Biochemist: The target is a GFA family protein from Pseudomonadota: MERTASCLCGDLRITVDGDPAQVNMCSCTECQRRSGSAFQLGTFFQESQIKAIEGESRIYTRTGGSGNAIDLHFCPTCGVSVYFRPAARPSIVGIHGGCFADPDFPAPNTAGWNKHKHDWVVIPDGTEGFDENPQ

The starting antibody Fv, numbered sequentially along each chain, is: VH: EVQLVQSGAEVKKPGESLKISCKGSGYDFTKRYLGWVRQMPGKGLEWMGIIWPRDSYTRYSPSFQGQVTISADKSISTAYLQWSSLKASDTAMYYCARRSKDSLTRALAIWGQGTMVTVSS VL: DIQMTQSPSTLSASVGDRVTITCRASQSIYSYLAWYQQRPGKAPKLLIYKASTLESGVPSRFSGSGSGTEFTLTISSLQPDDFATYYCQHGSSNSYWITFGQGTKVEIK

Here is the predicted structure of the unmutated complex.
């Protein structure tokens, strides 16, 4: 089953085949800031699942407290971040789940950084919660 | 048809300035990175840097940072490579290039014909 | 930085020969490798991308294989127009940078 995530204007698109290995609700303050949301919905795929990337991205690189870099790929036309690449895990691509715009997309199986979660955000049944990063 | 057409060969002396051009056609010039590649005589291909023509966002490979200027005039679909003061070691063929529609691999499907720059006394 | 090393630097061959050129990356680049042909006095021409995908209009005698750190370009039956220099190239969606191998010159024997 192919799935396509897109920026707002449609210029930047990434197509993957199959299901994500992980869908994570991250409530860390950085994920809140970079998503502009109460949490970031991160969907994680193997590099081999990527079928295509169309359009051009601009890269914003951040280095976390652990020293591990993450490259955020955003559309230079509309500014929406579509996918990201953690330097420490080069076989993995992260795709912002909202960019699929698919209400049938698989639900989160993990919820990370729950210690920074807004009280009104409800973790779905079957989702494994963590105070910090999921294991 | 997507094309990149470069300005003609240049013969210059050390210390002179130079600006060479690359005109794109057949695609939206403002929605693709355009890159420059140097090939010194008898040598291989060297990536120099890129520009996003819509807003002139530029990135240079480390060995070319501060050595050349990449610019663009989106109103005429043209990118430029320029030197403020040429050196004999700048003698090379210069290509502009653009990636294929598939951005996953950064393969360069579209190339200009090249501009030979000769810098000699 | 990822280093790309081609071998051999030069090879001599005759029309009709099967030619194999290798490219080694200093660390895994998955399948994010392209091959180019450059005839004397001409701009490089893309032959293969994603390690094994043939660019449109490129003859089927050209093929690519490999993944990870070892890649090959094969010309199944060398033709007169194939005497040229061949370059491998790495670039991925992870960065703006492109890295070329040093080239392999295919000469007439």
């Amino acid at each position: 089953m192919e799935r396509t995530a897109s920026c707002l204007c449609g210029d930047l698109r990434i197509t993957v085949d199959g299901d994500p290995a992980q869908v994570n609700m991250c409530s860390c303050t950085e994920c809140q800031r970079r998503s502009g949301s109460a949490f970031q919905l991160g969907t994680f795929f193997q590099e081999s699942q990527i079928k295509a990337i169309e359009g051009e991205s601009r890269i914003y690189t951040r280095t976390g407290g652990s020293g591990n870099a993450i490259d955020l790929h955003f559309c230079p036309t509309c500014g929406v971040s579509v996918y990201f690449r953690p330097a420490a895990r080069p076989s993995i691509v992260g795709i912002h789940g909202g960019c699929f715009a698919d209400p049938d997309f698989p639900a989160p199986n993990t919820a990370g950084w729950n210690k920074h979660k807004h009280d009104w955000v409800v973790i779905p049944d079957g989702t494994e919660g963590f105070d910090e990063n999921p294991q | 048809e997507v094309q990149l057409v470069q300005s003609g060969a240049e013969v210059k002396k050390p210390g002179e300035s130079l600006k060479i051009s690359c005109k794109g056609s057949g695609y939206d010039f403002t929605k693709r990175y355009l890159g420059w590649v140097r090939q010194m005589p008898g040598k291989g291909l060297e990536w120099m840097g890129i520009i996003w023509p819509r807003d002139s966002y530029t990135r240079y490979s480390p060995s070319f940072q501060g050595q050349v200027t990449i610019s663009a005039d989106k109103s005429i679909s043209t990118a430029y490579l320029q030197w403020s003061s040429l050196k004999a070691s700048d003698t090379a063929m210069y290509y502009c290039a653009r990636r294929s529609k598939d951005s996953l691999t950064r393969a360069l499907a579209i190339w200009g014909q090249g501009t030979m720059v000769t810098v000699s006394s | 930085d990822i280093q790309m090393t081609q071998s051999p630097s030069t090879l001599s061959a005759s029309v009709g020969d099967r030619v194999t050129i290798t490219c080694r990356a200093s660390q895994s680049i998955y399948s994010y490798l392209a091959w180019y042909q450059q005839r004397p006095g001409k701009a490089p021409k893309l032959l293969i991308y994603k390690a094994s995908t043939l660019e449109s209009g490129v003859p089927s005698r050209f093929s690519g294989s490999g993944s990870g750190t070892e890649f090959t370009l094969t010309i199944s039956s060398l033709q007169p127009d194939d005497f040229a220099t061949y370059y491998c190239q790495h670039g991925s969606s992870n960065s703006y940078w492109i890295t070329f191998g040093q080239g392999t010159k295919v000469e007439i024997k």

Structural biologist: All structures and changes in binding here are predictions, not measurements.

Biochemist: The first mutant changes light-chain serine 93 to glutamine and asparagine 94 to serine. Both originals hydrogen-bond to target Arg85. Is it a predicted improvement?

Structural biologist: Yes, an improvement, and it becomes the working design. Light-chain Gln93 hydrogen-bonds to target Arg85, packs against it and adds a backbone hydrogen bond with His73, while light-chain Ser94 lets go of the arginine. Glutamine's reach may help, but neither substitution is tested alone.

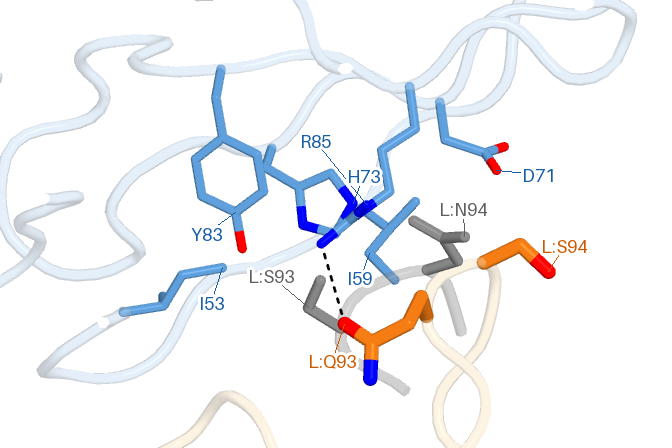
Light-chain serine 93 to glutamine and asparagine 94 to serine near target His73 and Arg85, with old side chains gray, new ones orange and target residues blue. Only one of the repeated predictions is pictured each time, with dashes for its possible hydrogen bonds; the description keeps to bonds found in a majority of the models.

Biochemist: Heavy-chain Asp55 salt-bridges target Arg58, and light-chain Tyr96 packs against target Ile59 and bonds to its backbone. Do aspartate 55 to glutamate and tyrosine 96 to methionine make a better predicted binder?

Structural biologist: No, a far worse one, with no reliable docking. Methionine lacks tyrosine's ring and hydroxyl, though either substitution could be responsible.

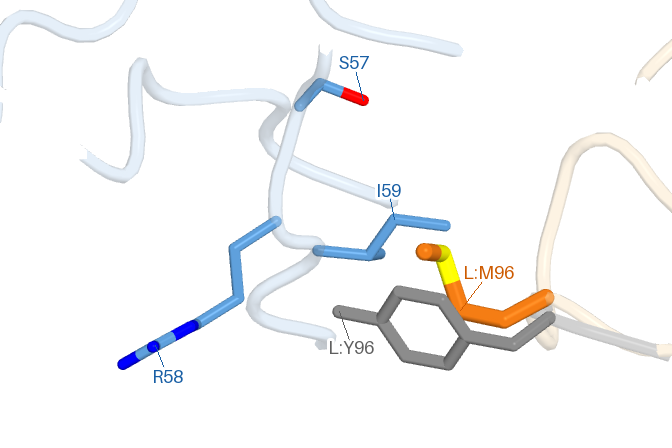
Light-chain tyrosine 96 to methionine near target Arg58 and Ile59.

Biochemist: Heavy-chain Trp52 rests on target Glu56 and Pro76; light-chain Ser94 grazes target Ile59 and Asp71. Which way does predicted binding move with tryptophan 52 to tyrosine and serine 94 to aspartate?

Structural biologist: It stays about flat. Heavy-chain Tyr52 keeps both contacts, suggesting another aromatic ring can serve, although the bond to target His73 disappears elsewhere.

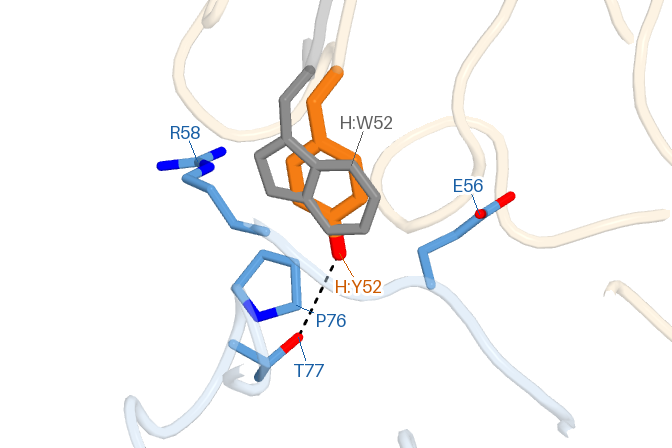
Heavy-chain tryptophan 52 to tyrosine near target Glu56 and Pro76.

Biochemist: Next come heavy-chain tyrosine 33 to tryptophan and lysine 101 to phenylalanine. The tyrosine packs and hydrogen-bonds with target Glu56 and Ser57; the lysine skims Ile53 through Gly55. Is an improvement predicted?

Structural biologist: No, a large step backward, without a dependable pose. Either bulkier side chain might crowd this stretch of target.

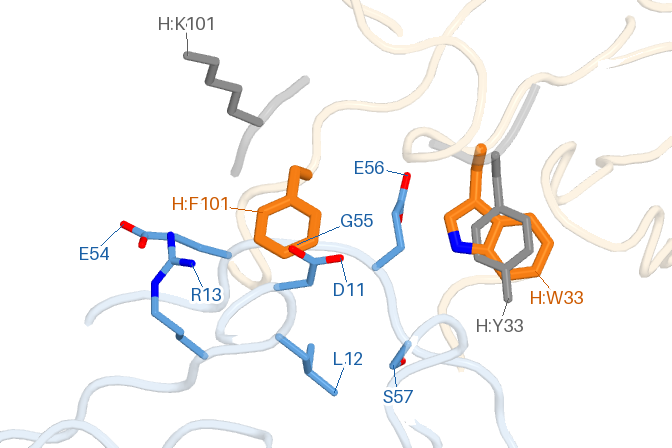
Heavy-chain tyrosine 33 to tryptophan and lysine 101 to phenylalanine, overlaid on the earlier pose near target Glu54 through Ser57.

Biochemist: Take light-chain tyrosine 30 to glycine, glutamine 93 to leucine and tyrosine 96 to proline. The originals lie against target Glu47, Arg85 and Ile59, respectively. Is this a better predicted binder?

Structural biologist: No, a much worse one, and its placement is uncertain. None of the new side chains can hydrogen-bond, and glycine and proline may also disturb the loops.

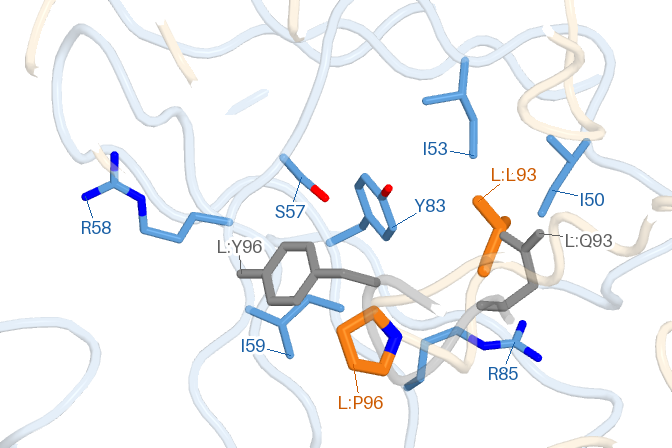
Light-chain glutamine 93 to leucine and tyrosine 96 to proline near target Ile59 and Arg85.

Biochemist: Heavy-chain Ser103 packs against target Ile53, pairs backbones with it and bonds to the Gly55 backbone. Where does serine 103 to threonine move predicted binding?

Structural biologist: Upward, and the working design adopts it. Threonine keeps both hydrogen bonds and trades the packing for another bond to the target Ile53 backbone. Heavy-chain Asp102 now meets target Ala52, and light-chain Lys50 bonds to the target Lys51 backbone. The branched side chain may steady the loop against this strand.

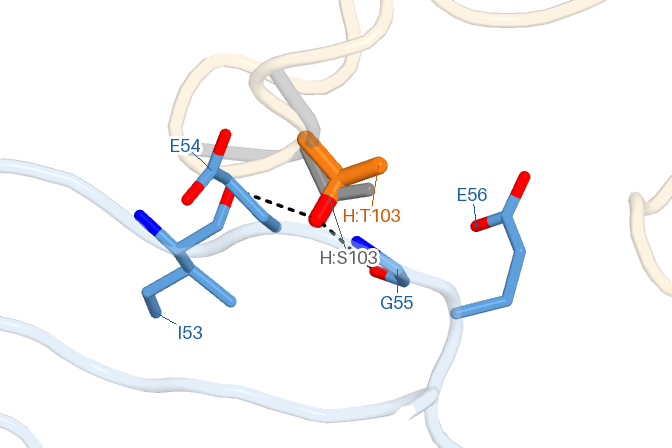
Heavy-chain serine 103 to threonine near target Ile53 and Gly55.

Biochemist: What about heavy-chain aspartate 102 to asparagine with light-chain tyrosine 30 to leucine? The aspartate touches target Ala52; the tyrosine touches Glu47 and bonds to the Pro90 backbone. Is that a predicted improvement?

Structural biologist: No, roughly equal, so neither is kept. Asparagine adds a bond to the target Ile53 backbone, while leucine keeps Glu47 but loses the Pro90 bond. Gains and losses may cancel.

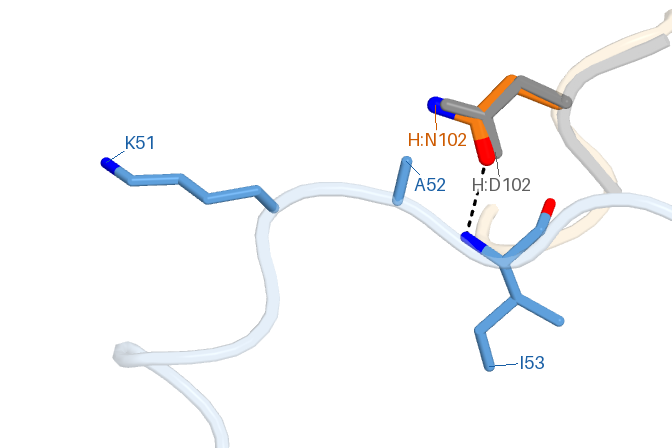
Heavy-chain aspartate 102 to asparagine near target Ala52 and Ile53.

Biochemist: Does heavy-chain tryptophan 52 to isoleucine, replacing the ring on target Glu56 and Pro76, make a better predicted binder?

Structural biologist: No, a worse one. Isoleucine keeps only target Pro76. Tryptophan and tyrosine both span the pair, so a broad ring probably matters.

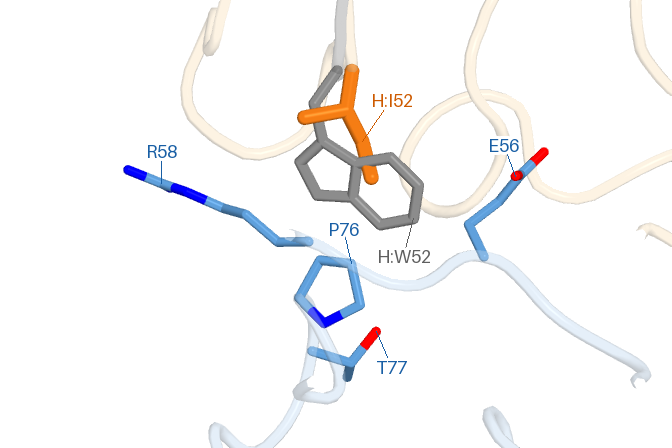
Heavy-chain tryptophan 52 to isoleucine near target Glu56 and Pro76.

Biochemist: Now heavy-chain arginine 32 to lysine and aspartate 102 to phenylalanine join light-chain tyrosine 30 to leucine. The arginine salt-bridges target Glu56; the others touch Ala52 and Glu47. Which way does predicted binding go?

Structural biologist: Sharply downward. The salt bridge survives, but phenylalanine shifts to target Glu54, leucine leaves Glu47, and heavy-chain Thr103 loses its bonds to target Ile53. Disrupted backbone pairing is a plausible cause.

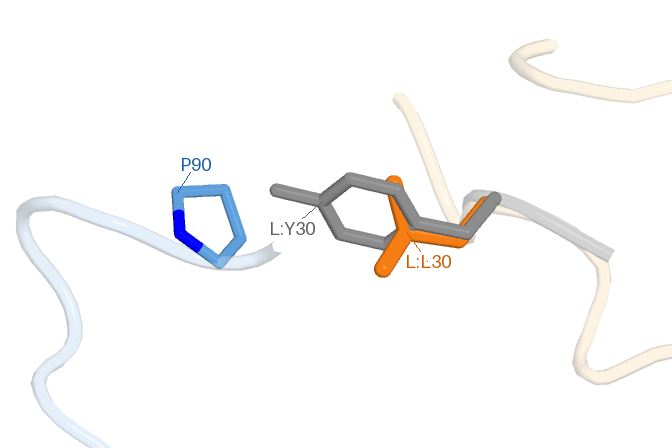
Light-chain tyrosine 30 to leucine near target Pro90, with the old binder overlaid on the new pose.

Biochemist: Consider heavy-chain arginine 54 to serine and tyrosine 57 to glutamate, plus light-chain serine 95 to tyrosine. In order, the originals brush target Thr77, lean on Arg58 and graze Ile59. Is an improvement expected?

Structural biologist: No, a big step backward, despite glutamate forming a salt bridge with target Arg58. The slight Thr77 contact and the Ala52 packing go, but the contacts hardly explain such a drop.

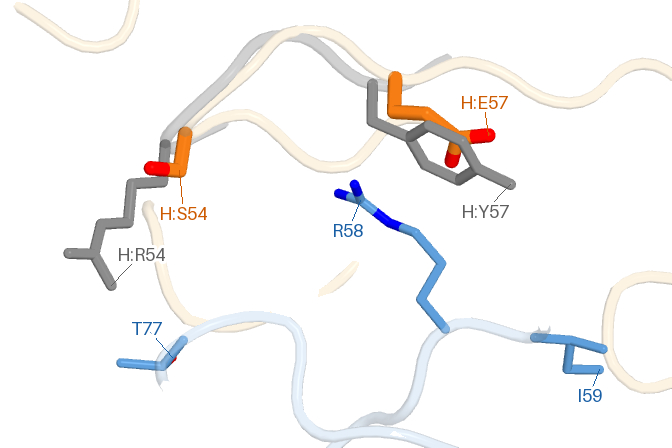
Heavy-chain tyrosine 57 to glutamate and arginine 54 to serine near target Arg58 and Thr77.

Biochemist: Does heavy-chain aspartate 102 to asparagine alone, at the target Ala52 contact, make a better predicted binder?

Structural biologist: No, it's much the same. The extra bond to the target Ile53 backbone returns, but apparently adds little.

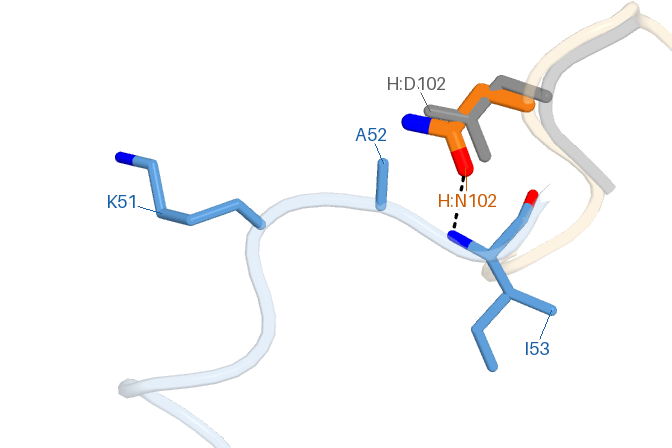
Heavy-chain aspartate 102 to asparagine beside target Lys51 through Ile53.

Biochemist: Heavy-chain Tyr33 holds target Glu56 and Ser57, and light-chain Tyr32 hydrogen-bonds to target Glu47. Where do tyrosine 33 to lysine and tyrosine 32 to phenylalanine send predicted binding?

Structural biologist: Far downward, with no trustworthy pose. Losing either hydroxyl, or the heavy-chain ring, could be the reason.

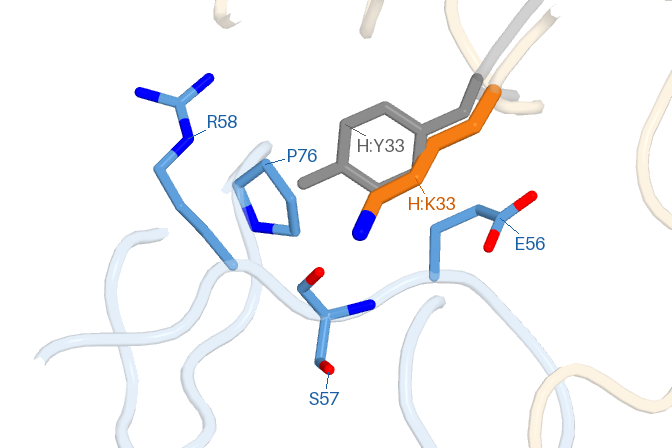
Heavy-chain tyrosine 33 to lysine, overlaid on the earlier pose near target Glu56 and Ser57.

Biochemist: Heavy-chain aspartate 102 to asparagine and light-chain tyrosine 30 to leucine return, at target Ala52 and Glu47. With them comes light-chain tryptophan 97 to glutamate, at a position without lasting target contact. Is this a predicted improvement?

Structural biologist: Yes, an improvement, and all three enter the working design. Asparagine again bonds to target Ile53, and leucine rests on Glu47. That pair was neutral before, which points to the glutamate, at least in this combination. It makes no stable target contact either, so contacts don't explain the gain.

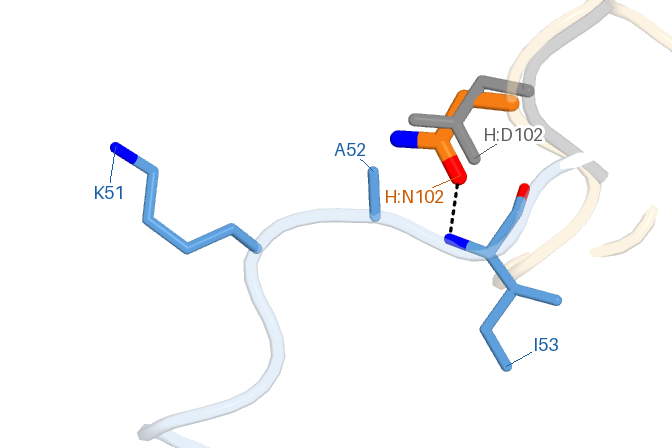
Heavy-chain aspartate 102 to asparagine alongside target Ala52 and Ile53.

Biochemist: Light-chain Thr53 has no persistent target contact. Does threonine 53 to serine make a better predicted binder?

Structural biologist: No, it's essentially no different, probably because serine also leaves the target alone.

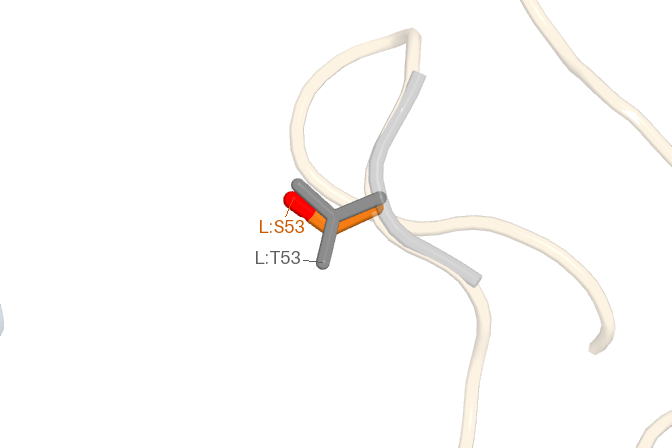
Light-chain threonine 53 to serine, with no target residue close enough to draw.

Biochemist: Heavy-chain Leu104 sits against target Ile50 and Ile53. Which way does leucine 104 to valine move predicted binding?

Structural biologist: Downward. Valine retains only target Ile53, and seems too short to cover this hydrophobic patch.

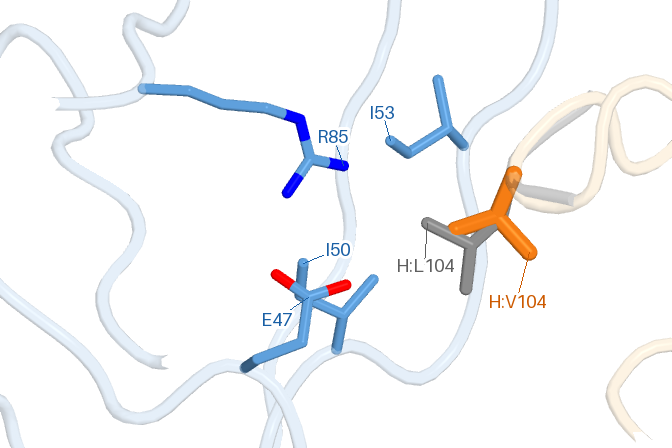
Heavy-chain leucine 104 to valine near target Ile50 and Ile53.

Biochemist: Which design is best overall?

Structural biologist: The one carrying heavy-chain Asn102 and Thr103 with light-chain Leu30, Gln93, Ser94 and Glu97. It has a confidently modelled interface and is predicted to bind far better than the start: VH: EVQLVQSGAEVKKPGESLKISCKGSGYDFTKRYLGWVRQMPGKGLEWMGIIWPRDSYTRYSPSFQGQVTISADKSISTAYLQWSSLKASDTAMYYCARRSKNTLTRALAIWGQGTMVTVSS VL: DIQMTQSPSTLSASVGDRVTITCRASQSILSYLAWYQQRPGKAPKLLIYKASTLESGVPSRFSGSGSGTEFTLTISSLQPDDFATYYCQHGSQSSYEITFGQGTKVEIK

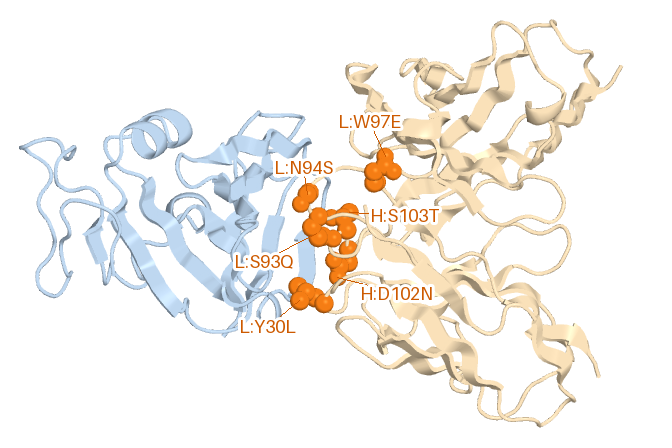
The final complex, with the target pale blue, the binder pale orange and substituted side chains as orange spheres.

Biochemist: What does this target want from a binder?

Structural biologist: The predictions most clearly favor three heavy-chain features: threonine at 103 along the target Ile53 backbone, leucine at 104 across target Ile50 and Ile53, and an aromatic ring at 52 over target Glu56 and Pro76. From combined substitutions, they also favor light-chain Gln93 with Ser94 near target Arg85, and light-chain Glu97.

They argue against small aliphatic replacements at heavy-chain 52 and 104. Less certainly, since these change only in groups, they discourage bulk at heavy-chain 102 and replacing the tyrosines at heavy-chain 33 and 57 or light-chain 32 and 96, even for a new salt bridge.